The target is a DUF493 domain-containing protein from Flavobacteriales, possibly just one domain of it. Its binding site spans several strands, nearby loops and the end of a helix.

Target sequence: MTPKENPEEFYSRFQEQLKESQEWPGPFMFKFIIRGDDQKVAKLREIFEGTDAKYKLKNSSKKTFVSVSFLATMKNPASVIDLYKKASAIEGIITL

The binder is a 112-residue nanobody that starts as: EVQLVESGGGLVQAGGSLRLSCVASGINVRLDFMAWYRQPPGNERDWVATIADDDTLYADSVKGRFTVSRDNAKNTLYLQMNSLEPEDTATYYCWDKDSHIWGQGTLVTVSS

In silico complex, binder last:
């Protein structure tokens, strides 16, 4: 997201980039970093419950942060953006 | 630039098996996120299977019959197709997410 872009403008641009980057429906990999907190990880997994996602979790060496990935079939760019928006509500989440 | 070349297609009777190969070549080839798609005659191209890092994902229509795998030493993606059905007839394409490159396809025909 550019410094002067509001979230709506960012997601609109991102949606266009997704349309051009691959065919839909198709596979998509989501990657996140969050502070190591089982509840935050659980919230993130719950967001992806409606998908066929396969998830992988890796702790940092100090176990302060957790890397979480989801590989799922996504219907269209809008569905990808919806999941990113839901994930963004988790405090301290970093989207890769 | 990455190039992808599929091979291994052919004519097979229903119930049979085939193994497709997709050989990647080019500068800075990586096989981190690759997929197989197929285009049945006269139809749109459909996703079949994906390998991303250590994970695999399959379309419902092929689960339990198809297996995607990768040999990084050979820069090759494989699709093992077992228990083939006439509806699996299609041109099969490999696709690399990072380069956005498609192969030219290999035809699989499954006779009843």
């Amino acid at each position: 997201m550019t410094p002067k872009e509001n979230p709506e403008e960012f997601y609109s641009r991102f949606q266009e980039q997704l349309k051009e980057s691959q065919e839909w429906p198709g596979p998509f990999m989501f990657k996140f970093i969050i502070r190591g907190d089982d509840q935050k990880v659980a919230k993130l997994r719950e967001i992806f419950e409606g998908t066929d996602a396969k998830y992988k979790l890796k702790n940092s060496s100090k176990k302060t942060f957790v890397s979480v990935s989801f590989l799922a079939t996504m219907k269209n760019p809008a569905s990808v953006i919806d999941l990113y928006k839901k994930a963004s509500a988790i405090e301290g989440i970093i989207t890769l | 630039e990455v190039q992808l070349v599929e091979s291994g297609g052919g004519l097979v009777q229903a119930g049979g098996s085939l193994r497709l190969s997709c050989v990647a070549s080019g500068i800075n080839v990586r096989l981190d996120f690759m997929a197989w798609y197929r285009q049945p005659p006269g139809n749109e191209r459909d996703w079949v299977a994906t390998i991303a890092d250590d994970d695999t994902l399959y379309a419902d229509s092929v689960k339990g019959r198809f297996t995607v795998s990768r040999d990084n030493a050979k820069n090759t993606l494989y699709l093992q197709m077992n228990s083939l059905e006439p509806e699996d007839t299609a041109t099969y394409y490999c696709w690399d997410k990072d380069s956005h490159i498609w192969g030219q396809g290999t035809l699989v025909t499954v006779s009843s």

Numbering runs sequentially along each chain and follows no antibody scheme. The target offers a nonpolar patch (Pro27, Phe28, Met29, Leu71), lysines at 31, 54 and 56, and a polar stretch from Glu20 to Glu23. All structures and outcomes here are computed predictions, not measurements. Each round modifies the current lead, initially the starting design, and is compared with it.

What does D55G do in the binder's CDR2? It ranks far worse. Asp55 forms a salt bridge with target Lys56, whereas the glycine variant cannot be docked with confidence. Losing the whole side chain, or loosening the loop, may be responsible.

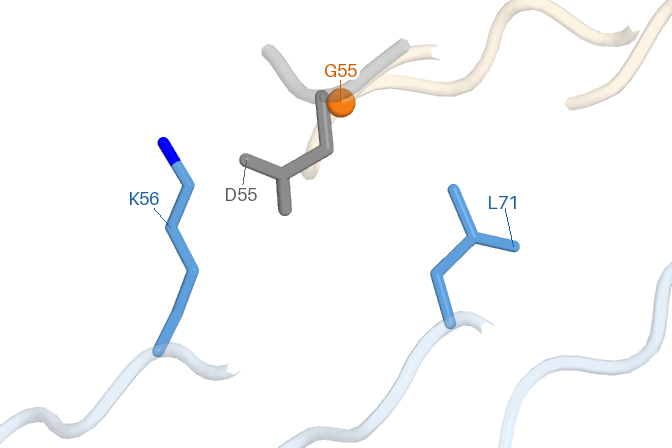
D55G near target Lys56 and Leu71, with the old side chain gray, the new one orange and target residues blue. Throughout, dashed lines are the polar contacts of just the one model drawn; only those that persist from model to model count as bonds in the text.

How does K97R fare in CDR3? Predicted affinity decreases. Binder Lys97 hydrogen-bonds to target Gln22, and with arginine the binding mode becomes uncertain. Both are positively charged, so side-chain shape probably matters here.

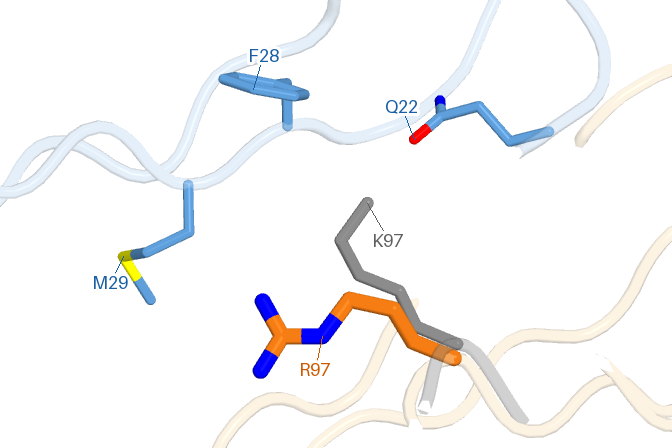
K97R near target Gln22, Phe28 and Met29.

What follows from T50S in CDR2? The replacement is predicted to be harmful. Binder Thr50 rests against target Pro27, but serine yields no reliable complex. Threonine's extra methyl group plausibly helps cover the nonpolar proline ring.

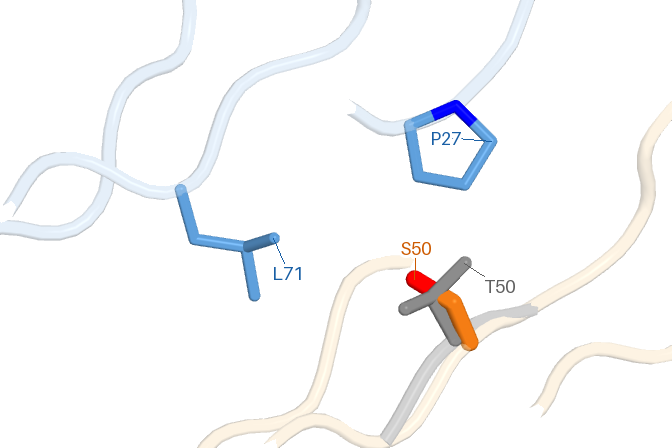
T50S beside target Pro27 and Leu71.

What about F33I/T50V, in CDR1 and CDR2? Predicted affinity decreases sharply. Binder Phe33 covers target Pro27, Phe28, Met29 and Leu71, while Thr50 adjoins Pro27. The variant has no dependable placement. It loses both a broad aromatic ring and a hydroxyl, and their effects cannot be separated.

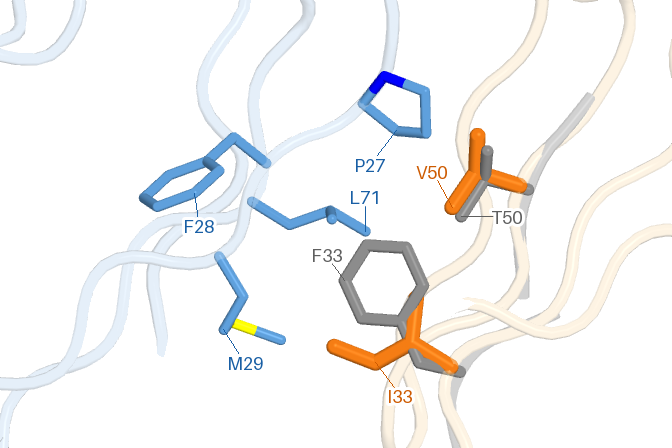
F33I/T50V overlaid on the lead's pose, with target Pro27, Phe28, Met29 and Leu71.

How does D54S affect CDR2? It is predicted to be harmless, with no real gain, so the lead stays. Binder Asp54's salt bridge to target Lys56 becomes a hydrogen bond from serine, suggesting that this position does not require a charge.

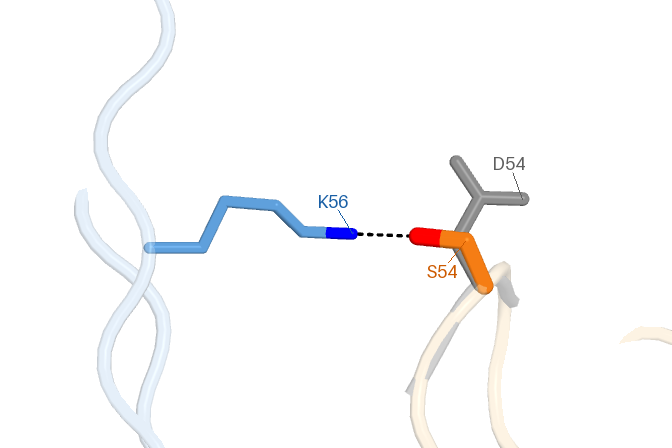
D54S beside target Lys56.

Where does the CDR2 pair D53G/L57F rank? Far worse than the current lead. Binder Asp53 pairs with target Lys31, and Leu57 nestles against target Lys54, Leu71 and Ala72. The variant's position on the target is unresolved, and either the missing acid or the bulkier ring could be the cause.

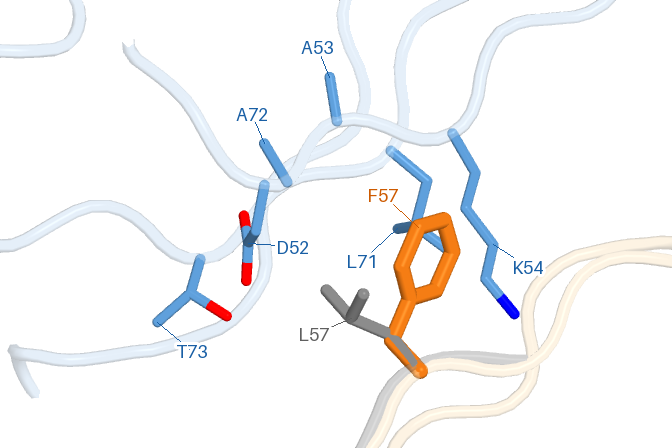
L57F from this pair, overlaid on the lead's pose, near target Lys54, Leu71 and Ala72.

What happens with L57P? It is predicted to be very damaging. Binder Leu57's fit against target Lys54, Leu71 and Ala72 gives way to an uncertain complex. Proline has less reach and constrains the backbone, so it probably cannot fill the same space.

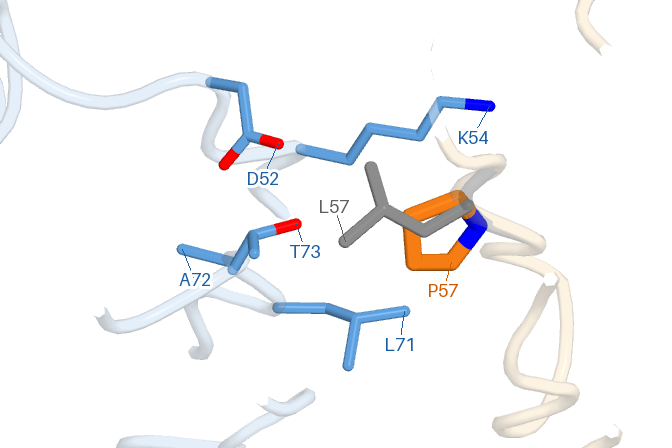
L57P overlaid on the lead's pose, near target Lys54, Leu71 and Ala72.

And K97P, in CDR3? This ranks far worse, and no trustworthy binding mode emerges. Proline cannot supply binder Lys97's hydrogen bond to target Gln22, and it may also distort the loop.

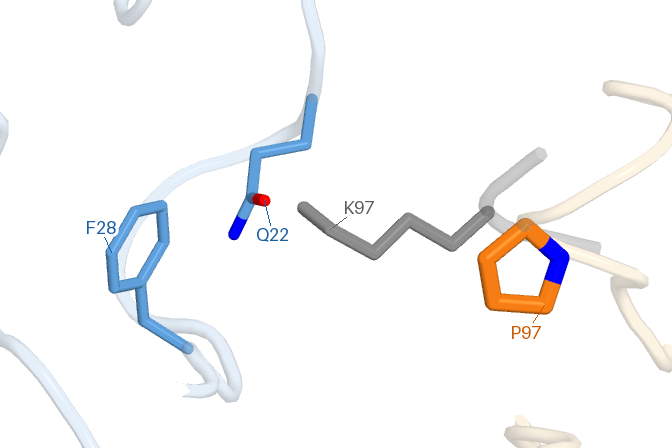
K97P near target Gln22 and Phe28.

What is the effect of T56L/L57S in CDR2? Predicted affinity decreases greatly. Binder Thr56 has a backbone hydrogen bond with target Lys54, next to the nonpolar contacts of Leu57, but the variant cannot be placed reliably. Small, polar serine seems a poor substitute for leucine, though neither replacement is isolated here.

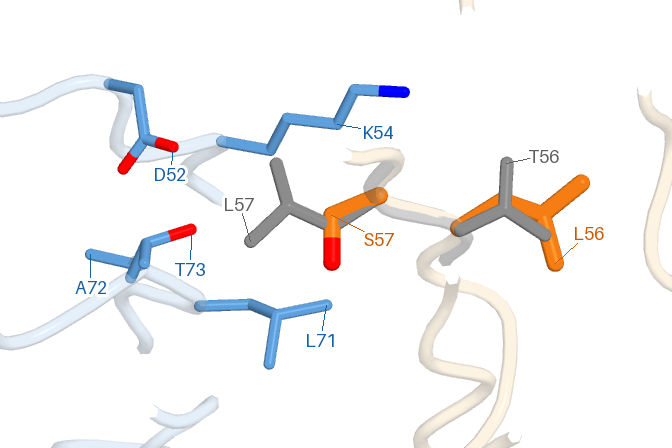
T56L/L57S overlaid on the lead's pose, near target Lys54, Leu71 and Ala72.

How does CDR3 respond to W95Q/K97M? The pair is predicted to be strongly harmful. Binder Trp95 lies against target Gln22, and Lys97 hydrogen-bonds to it. With both ring and amine gone, the docking is doubtful, and either loss could explain the result.

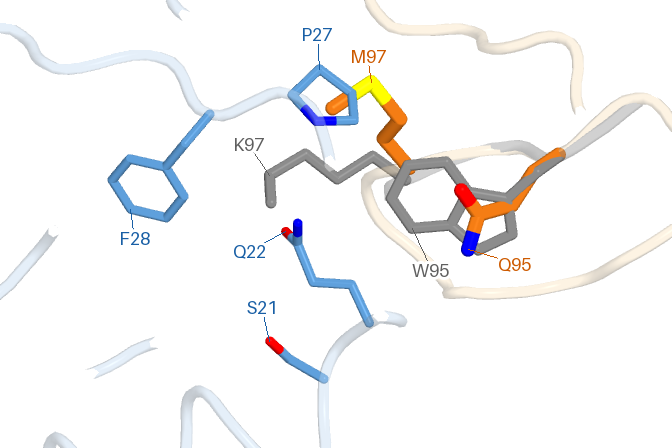
W95Q/K97M overlaid on the lead's pose, with target Ser21, Gln22, Pro27 and Phe28.

What comes of D53E/H100K, in CDR2 and CDR3? It ranks better and becomes the current lead. Binder Glu53 keeps aspartate's salt bridge to target Lys31, adds one to Lys56 and touches Met29. Binder Lys100 still meets target Ser21 but lacks histidine's hydrogen bond to that residue's backbone. Glutamate's longer reach is a plausible reason, although the replacements share the credit.

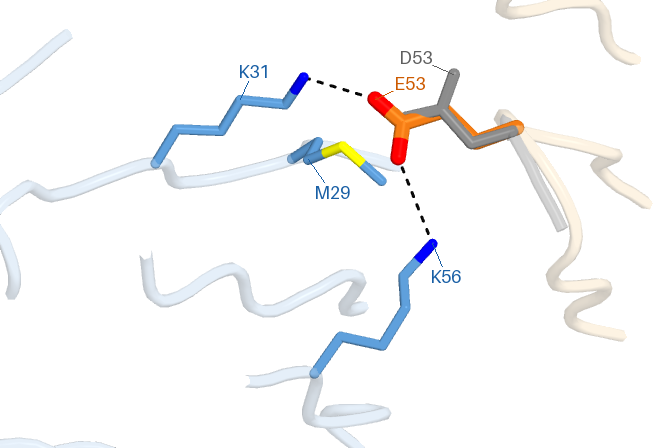
D53E with target Met29, Lys31 and Lys56.

What does K100N then do in CDR3? Predicted affinity increases, and this design takes over as lead. Binder Lys100 leans on target Ser21, whereas asparagine only grazes Glu20 and Ser21. The contacts do not explain the gain.

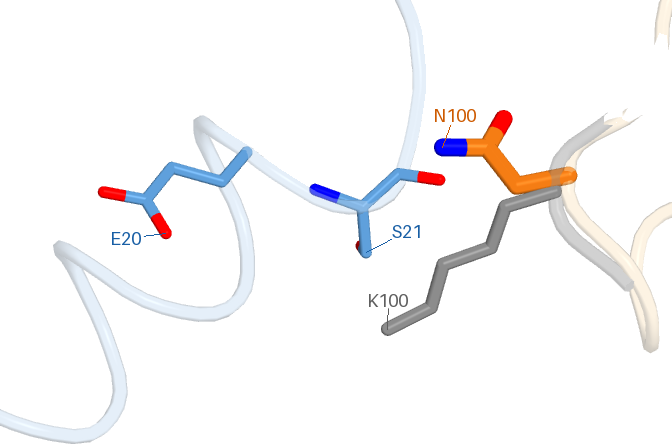
K100N near target Glu20 and Ser21.

How does L57F fare alone? It is predicted to be severely damaging. In the current lead, binder Leu57 sits against target Asp52, Leu71, Ala72 and Thr73, and phenylalanine leaves the complex poorly defined. The ring is therefore costly even without D53G, perhaps because the space suits leucine's size and branching.

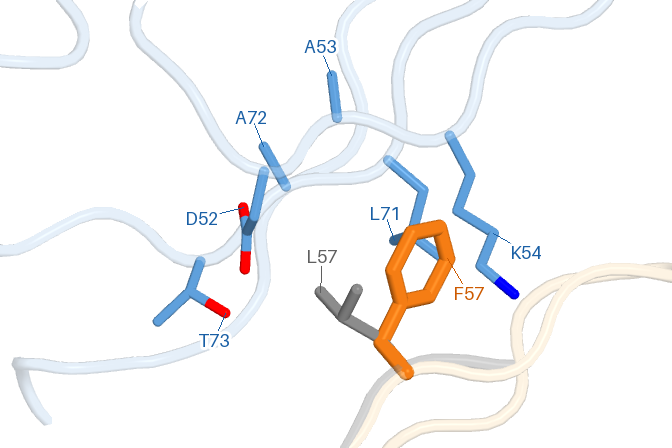
L57F overlaid on the lead's pose, near target Asp52, Leu71, Ala72 and Thr73.

What about D54W/N100R, in CDR2 and CDR3? The pair is predicted to be tolerated, ranking about level, and is not kept. Binder Asp54 only brushes target Lys56, while tryptophan spreads over Met29, Lys54 to Lys56 and Ser69 to Leu71. Binder Arg100 sits closer against target Ser21 than asparagine does, and framework Trp47 gains target Gly26. However, binder Glu53 loses target Met29 and Lys56, and binder Asp55 switches its salt bridge from Lys56 to Lys54. Gains and losses may cancel.

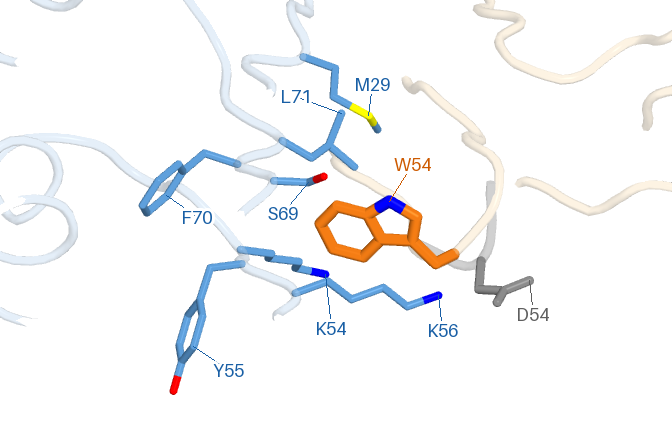
D54W with target Met29, Lys54 to Lys56 and Ser69 to Leu71.

What does A52V change in CDR2? The design ranks worse. Binder Ala52 touches target Leu71. Valine reaches Met29 as well, but binder Glu53 loses its own contact with that methionine, so the larger side chain may crowd its neighbour.

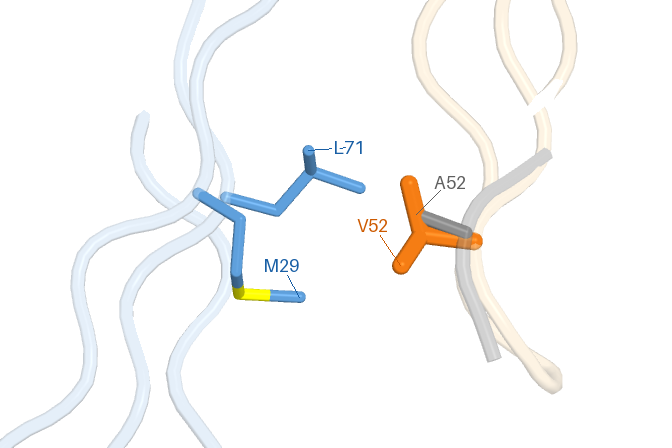
A52V beside target Met29 and Leu71.

How does D55L turn out in CDR2? It is predicted to be advantageous and becomes the lead. Binder Asp55's salt bridge to target Lys56 is exchanged for leucine contacts with Lys54, Tyr55, Lys56 and Leu71. Binder Thr50 gains target Leu71, Ala52 gains Met29 and Asp54 settles against Lys56, although Thr56 loses its backbone hydrogen bond. Lysines have long hydrocarbon stems that leucine can cover. Together with the glycine result, this suggests that position 55 needs a substantial side chain more than a charge.

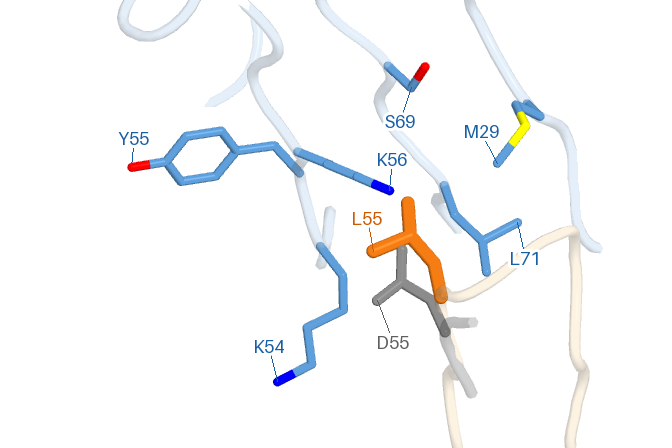
D55L with target Met29, Lys54, Tyr55, Lys56, Ser69 and Leu71.

The best design carries D53E/D55L/H100N, ranks far better than the start and has a confidently predicted interface.

Final sequence: EVQLVESGGGLVQAGGSLRLSCVASGINVRLDFMAWYRQPPGNERDWVATIAEDLTLYADSVKGRFTVSRDNAKNTLYLQMNSLEPEDTATYYCWDKDSNIWGQGTLVTVSS

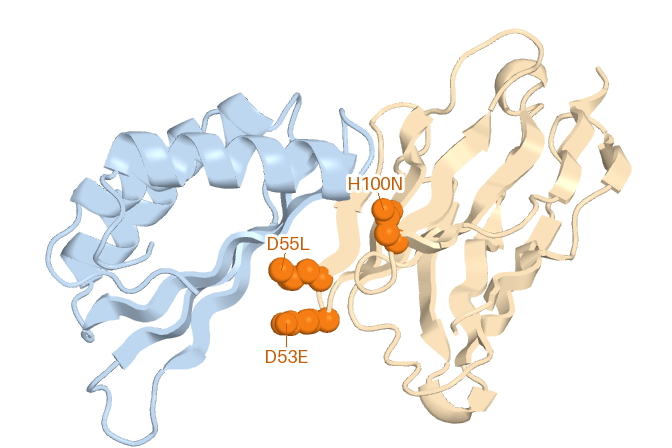
The whole final complex, with the target pale blue, the binder pale orange and side chains that differ from the start as orange spheres.

For this target, the predictions favor close nonpolar coverage of Pro27, Met29 and Leu71, bordered by polar contacts. On the binder, that means leucine at 55 and 57, threonine at 50 and a small alanine at 52. Binder Phe33 is central to this coverage, though it was never replaced alone. At the border, the predictions favor binder Glu53 pairing with target Lys31, and binder Lys97 hydrogen-bonding to target Gln22 with Trp95 alongside. Framework Arg45 and Trp102 meet target Glu23, and Trp47 meets Pro27 and Thr73, but none was varied.

Binder position 54 appears permissive, and position 100 does well with an asparagine that contributes little contact. The predictions argue against glycine at 55, phenylalanine or proline at 57, arginine or proline at 97, serine at 50 and valine at 52. Extra contact alone is no guarantee of higher predicted affinity, particularly when a neighbour loses its own.